Interface variants of a minibinder against a Streptosporangiales SH3 domain-containing protein

The binder covered a patch of beta strands and adjoining loops on an SH3 domain-containing protein from Streptosporangiales. The strands offered mostly hydrophobic side chains interspersed with glycines, while the loops were more polar. The target sequence may represent just one domain of the protein. All structures and binding outcomes described here were computed, and none was measured.

Target sequence: MHVRRATMTGLLMALSLSGPLTAQTAMAARLYDFAAQGVIIWSEPRAGSIRNGLGYAGQGFQSDRVDRHAHYQCDHFATDQWHHGRNVTTGVVGWVPACNLADPD

Starting design, a 76-residue minibinder: MSNEEKKAIARGAMAKLDKIIKEHHSKVSDKDFEKIEKIAGNLEKAYVNPEKVSDEEMEKFIKDFKEFVEDFFARQ

Modelled complex:
Amino acid sequence: MHVRRATMTGLLMALSLSGPLTAQTAMAARLYDFAAQGVIIWSEPRAGSIRNGLGYAGQGFQSDRVDRHAHYQCDHFATDQWHHGRNVTTGVVGWVPACNLADPD
Amino acid sequence: MSNEEKKAIARGAMAKLDKIIKEHHSKVSDKDFEKIEKIAGNLEKAYVNPEKVSDEEMEKFIKDFKEFVEDFFARQ
Repeated sequence: MHVRRATMTGLLMALSLSGPLTAQTAMAARLYDFAAQGVIIWSEPRAGSIRNGLGYAGQGFQSDRVDRHAHYQCDHFATDQWHHGRNVTTGVVGWVPACNLADPD
Repeated sequence: MSNEEKKAIARGAMAKLDKIIKEHHSKVSDKDFEKIEKIAGNLEKAYVNPEKVSDEEMEKFIKDFKEFVEDFFARQ
């Protein structure tokens, strides 16, 4: 299957204006890293939903939303905060509990 | 093998593994998932630091990936 990534460069349609994909400029400020190796990116903000894919430290996770949802137990502590976003290396979209993300700063 | 080739192969292989996890989730056992995590973790090393992965190591990572995919779909 071929995926042509001309869209980032070419989908300026909203752009004549600056617009829209660059609304994502504000999104870039919410870039996190994965806090472990093999972090599951879930289809729903709960353990036991479909695993959409994996994240690894160094890949980056661009969060576009954070909400409280199901309790999730990480190795060291638990959280009910979940980020929706995208693994910027792999393109996988889904939910990651906050305890599996790290501030890149 | 060039560093750019290592990165490109690693990216494609990791994408394939993510697709397997999602699209065949009902057939991916906990053991299969553990294998995928290991295989993807090695591919990630090649993606992030290709200069630290020898050609011989890269060949092994590719072999492990292909063997898993072949075995997984042979069982379907």

Two binder helices formed the starting interface. On helix 1, D18 lay against target G53 and V92 and hydrogen-bonded to the backbone of target L54. Binder I21 met target R51 and L54, while binder K22 and H25 touched target N52 and I50, respectively. On helix 2, F33 rested on target I40, R51 and L54, and binder E37, A40 and E44 ran past target Y56, with E44 also reaching target Q59. Binder Y47 sat against target T89. Each variant was made from, and compared with, the best design up to that point, called the template. Replacements always refer to the binder.

I21F, in helix 1, was expected to hurt binding. The isoleucine had fitted against target R51 and L54, and with phenylalanine the binder could not be placed reliably. A rigid aromatic ring was probably too bulky for that space.

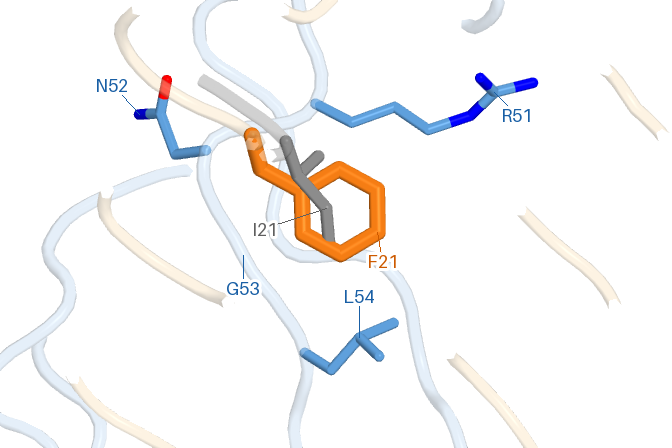
I21F laid onto the template's pose near target R51, N52, G53 and L54, with the old side chain in gray, the new one in orange and target residues in blue. Dashes in these pictures mark polar contacts in a single prediction; some don't hold up in repeat predictions, and the text doesn't count them.

Predicted affinity decreased with E44R, in helix 2. The glutamate had touched target Y56 and Q59 and hydrogen-bonded to Q59, whereas the variant had no dependable binding mode. Arginine is longer and its side chain cannot accept a hydrogen bond, and either difference may have disturbed that pairing.

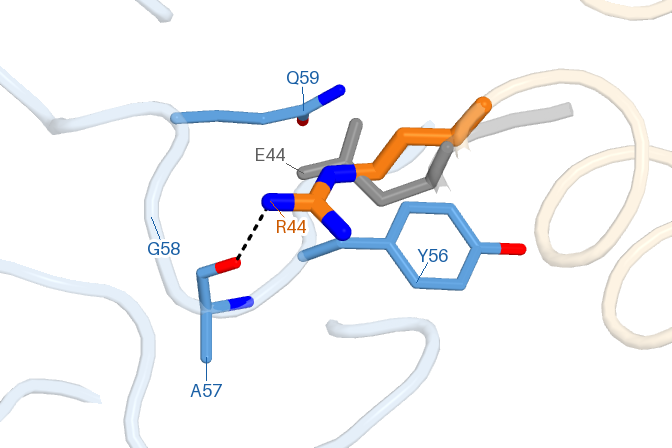
E44R with target Y56, A57, G58 and Q59.

The A40M variant was expected to be a weaker binder. The methyl group of this helix 2 alanine had sat against target Y56, and with methionine the arrangement of the complex became uncertain. The helix may have passed too close to the tyrosine to admit a long side chain.

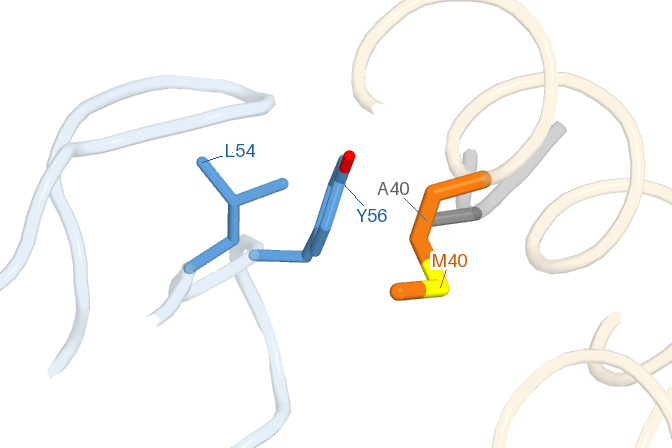
A40M beside target L54 and Y56.

F33Q, earlier in the same helix, was predicted to be deleterious. Phenylalanine had spanned target I40, R51 and L54, but no trustworthy placement emerged with glutamine. A smaller, polar side chain was presumably poor cover for two aliphatic residues and the stem of an arginine.

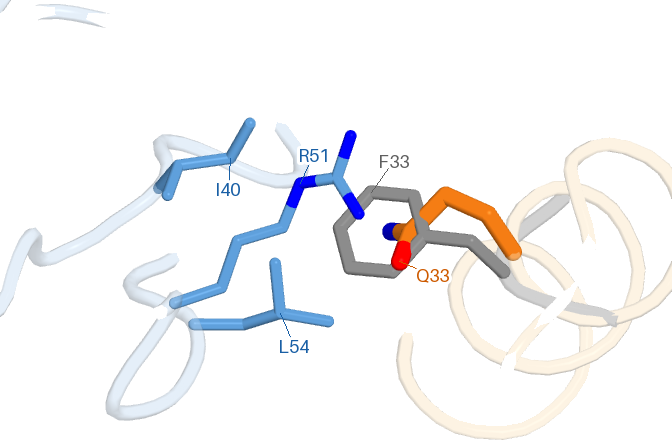
F33Q superimposed on the template's pose, with target I40, R51 and L54.

K22R, in helix 1, was predicted to be neutral. Lysine and arginine both leaned on target N52, suggesting that either long, positive side chain could serve. The starting design remained the template.

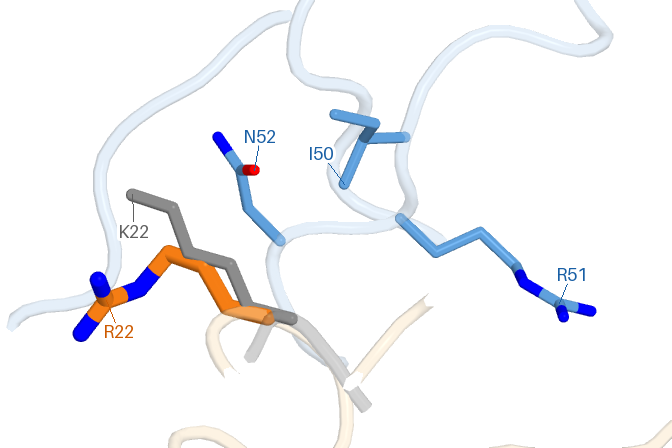
K22R near target I50, R51 and N52.

D30E, near the beginning of helix 2, was expected to help. Aspartate had only grazed target R51, whereas glutamate formed a salt bridge with it. The charge was unchanged, so the gain probably came from the extra methylene bringing the carboxylate within reach of the arginine. This variant became the template.

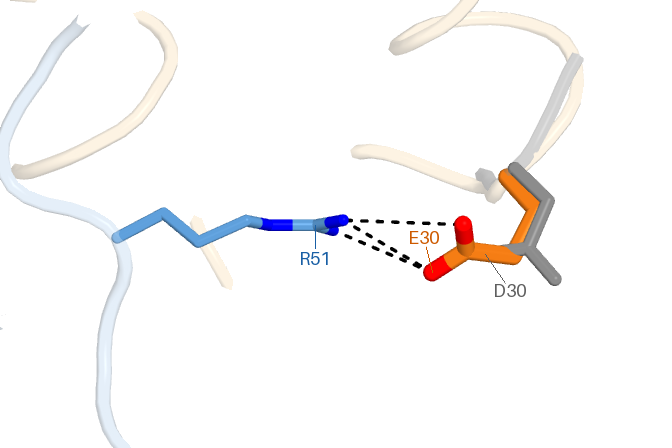
D30E and target R51.

With M14K, in helix 1, predicted affinity decreased sharply. Methionine had made only glancing contact with target Q59, yet the lysine variant lacked a reliable bound position. That slight contact did not explain so large a loss. One possibility was that lysine put a charge in a partly sheltered spot at the edge of the interface.

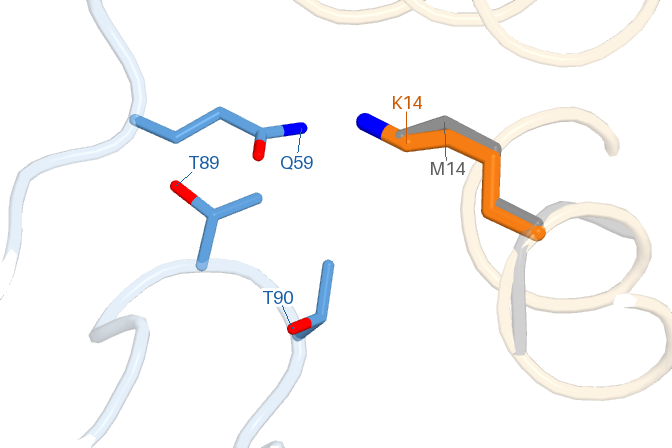
M14K overlaid on the template's pose, with target Q59, T89 and T90.

H25Y was expected to hurt binding greatly. Histidine, toward the end of helix 1, had rested against target I50, and with tyrosine the binder's position was unresolved. Although tyrosine often packs well on isoleucine, its greater length may have been hard to accommodate here.

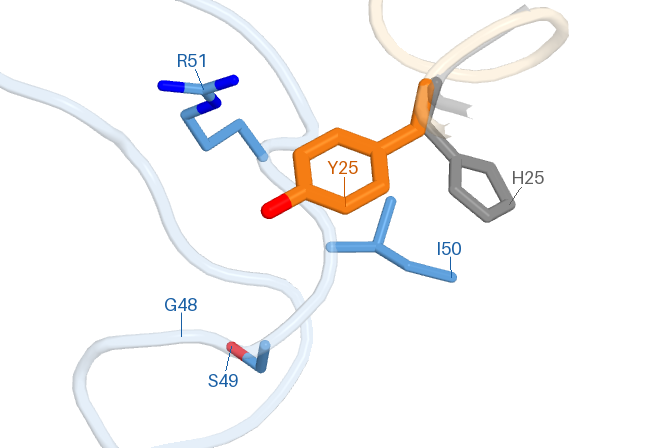
H25Y laid onto the template's pose beside target G48, S49, I50 and R51.

Predicted affinity increased with I21L. Leucine kept the contacts with target R51 and L54 and added one with target G53, although binder E37 lost its contact with target L54. Leucine has the same volume as isoleucine but branches farther from the backbone, which may have let it settle over the glycine without the bulk of phenylalanine. It is also generally better suited to a helix. I21L joined D30E in the template.

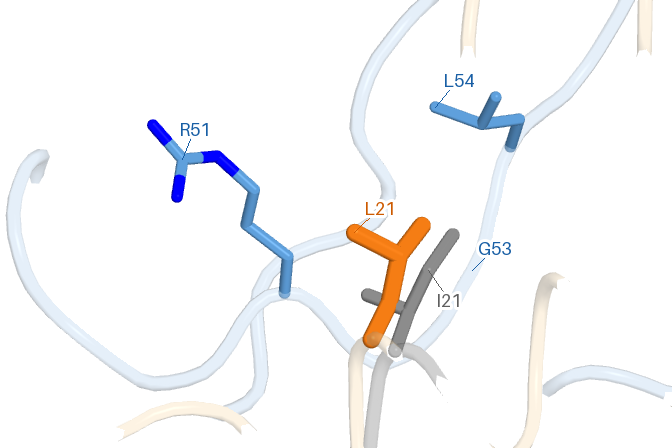
I21L against target R51, G53 and L54.

D18Y, in helix 1, was predicted to be strongly deleterious. Aspartate had lain against target G53 and V92 while hydrogen-bonding to the backbone of target L54, and the tyrosine variant gave no convincing complex. A large ring probably could neither fit so near the strand nor reproduce the geometry of that bond.

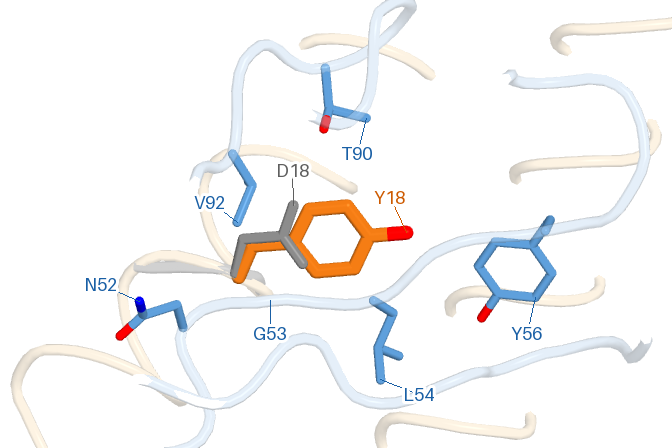
D18Y superimposed on the template's pose, with target N52, G53, L54, Y56, T90 and V92.

The H25W variant was expected to be a much weaker binder. Where histidine had met target I50, no contacts could be assigned to tryptophan with confidence. As with tyrosine, a larger aromatic surface appeared to be no substitute for the compact imidazole ring.

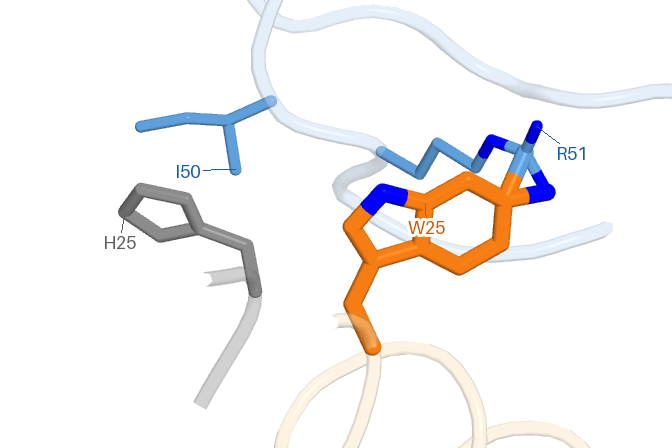
H25W next to target I50 and R51.

D18P brought a large decrease in predicted affinity. It removed the carboxylate available to bond with the backbone of target L54, and the binding mode became uncertain. Proline may also have distorted helix 1, but the similar result with tyrosine pointed to loss of the aspartate's interactions as a shared cause.

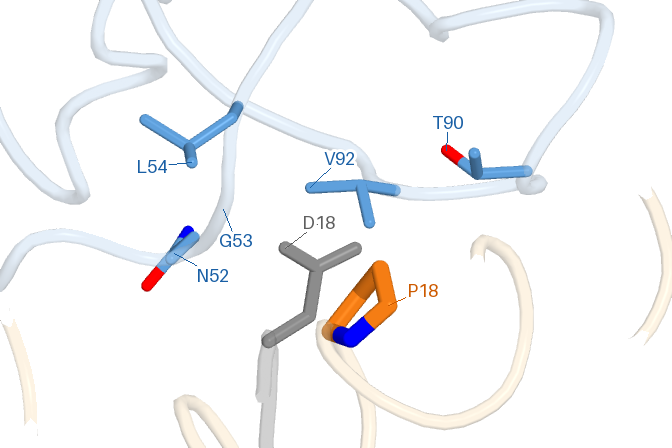
D18P with target N52, G53, L54, T90 and V92.

H25V was predicted to be highly deleterious. Valine offered a small hydrophobic partner for target I50, but the variant could not be positioned with any certainty. Excess bulk therefore could not account for all three losses at this position. Histidine's particular shape or polarity seemed to matter, though its contact with target I50 did not reveal why.

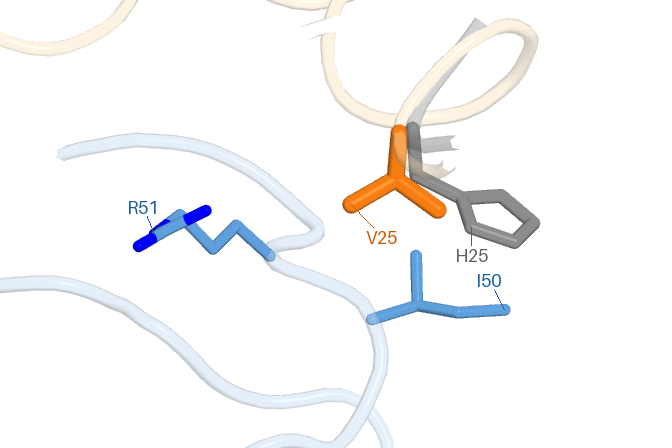
H25V overlaid on the template's pose near target I50 and R51.

The E37R variant, altered in helix 2, was expected to be a stronger binder. In the template, glutamate lay against target G38. Arginine kept that contact, reached target L54 and made a backbone hydrogen bond to target Y56, two interactions that glutamate had made in the starting design. Its longer side chain may have improved packing and helped seat the helix. No salt bridge appeared, so the role of the reversed charge was unclear. E37R was carried forward with I21L/D30E.

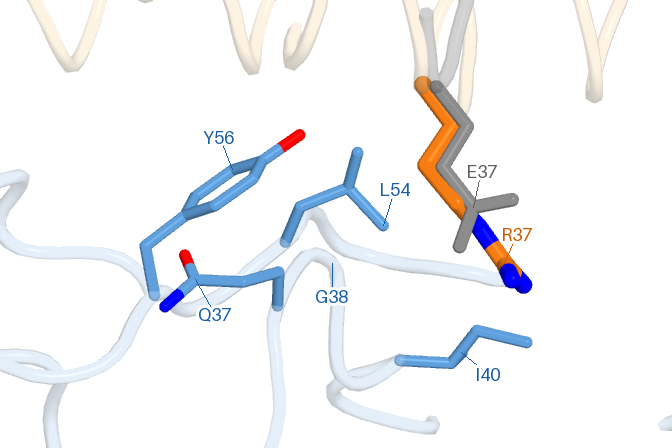
E37R among target Q37, G38, I40, L54 and Y56.

E30M was expected to hurt binding severely. The glutamate's salt bridge with target R51 disappeared, and methionine found no lasting contact with the target. Taken with the earlier aspartate, this suggested that the position needed both negative charge and sufficient reach.

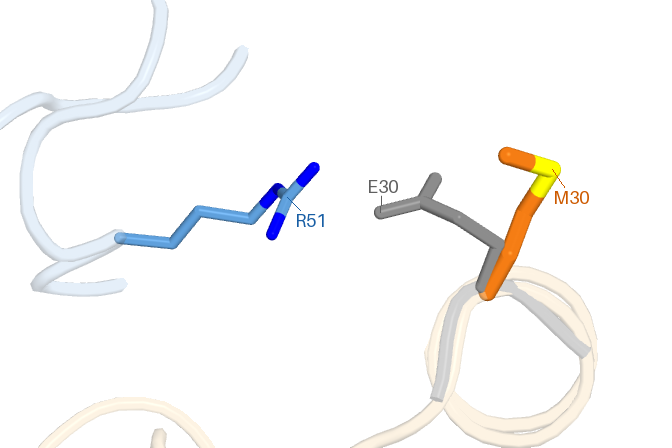
E30M and target R51.

E44S was predicted to be beneficial. Serine no longer packed against target Q59 but still hydrogen-bonded to it and still touched target Y56, while binder V48 gained a contact with target G58. A short polar side chain may have let this end of helix 2 approach the loop more closely, a reading consistent with the loss predicted for the long arginine. The replacement was kept.

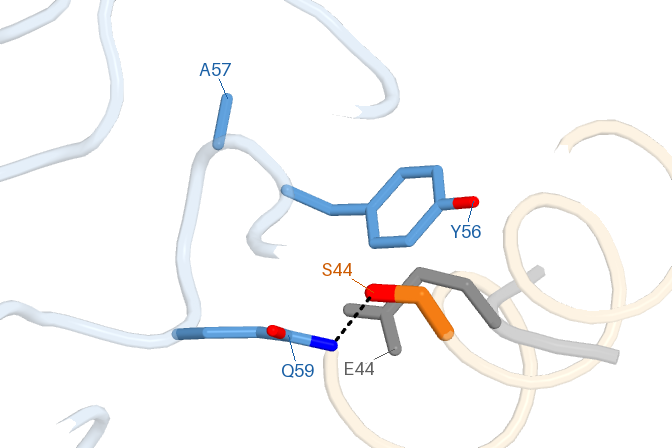
E44S beside target Y56, A57 and Q59.

The best design overall was I21L/D30E/E37R/E44S. It was expected to be a far stronger binder than the starting design, and its interface was modelled with confidence, including a backbone hydrogen bond from binder G41 to target Y56.

Final sequence: MSNEEKKAIARGAMAKLDKILKEHHSKVSEKDFEKIRKIAGNLSKAYVNPEKVSDEEMEKFIKDFKEFVEDFFARQ

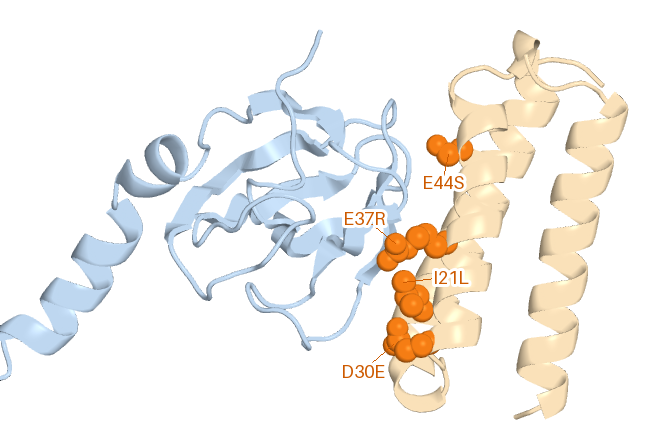
The whole final complex, with the target in pale blue, the binder in pale orange and the I21L/D30E/E37R/E44S side chains as orange spheres.

The predictions favored a binder that covered target L54 and its neighbors with closely fitted hydrophobic side chains: leucine at binder position 21, phenylalanine at 33 and, probably through its long stem, arginine at 37. Around these they favored polar groups of suitable length, with aspartate at 18 for the backbone of target L54, glutamate at 30 for target R51, and serine at 44 for target Q59. Small residues at 40, 41 and 44 appeared to suit the stretch facing target Y56, and binder Y47 and V48, neither of which was varied, extended the interface onto the loops.

The predictions also favored keeping binder M14 and H25, for reasons their contacts left open, while position 22 accepted lysine or arginine. They disfavored large aromatic rings at 18, 21 and 25, proline at 18, valine at 25, lysine at 14, glutamine at 33, long side chains at 40 and 44, and loss of the negative charge at 30.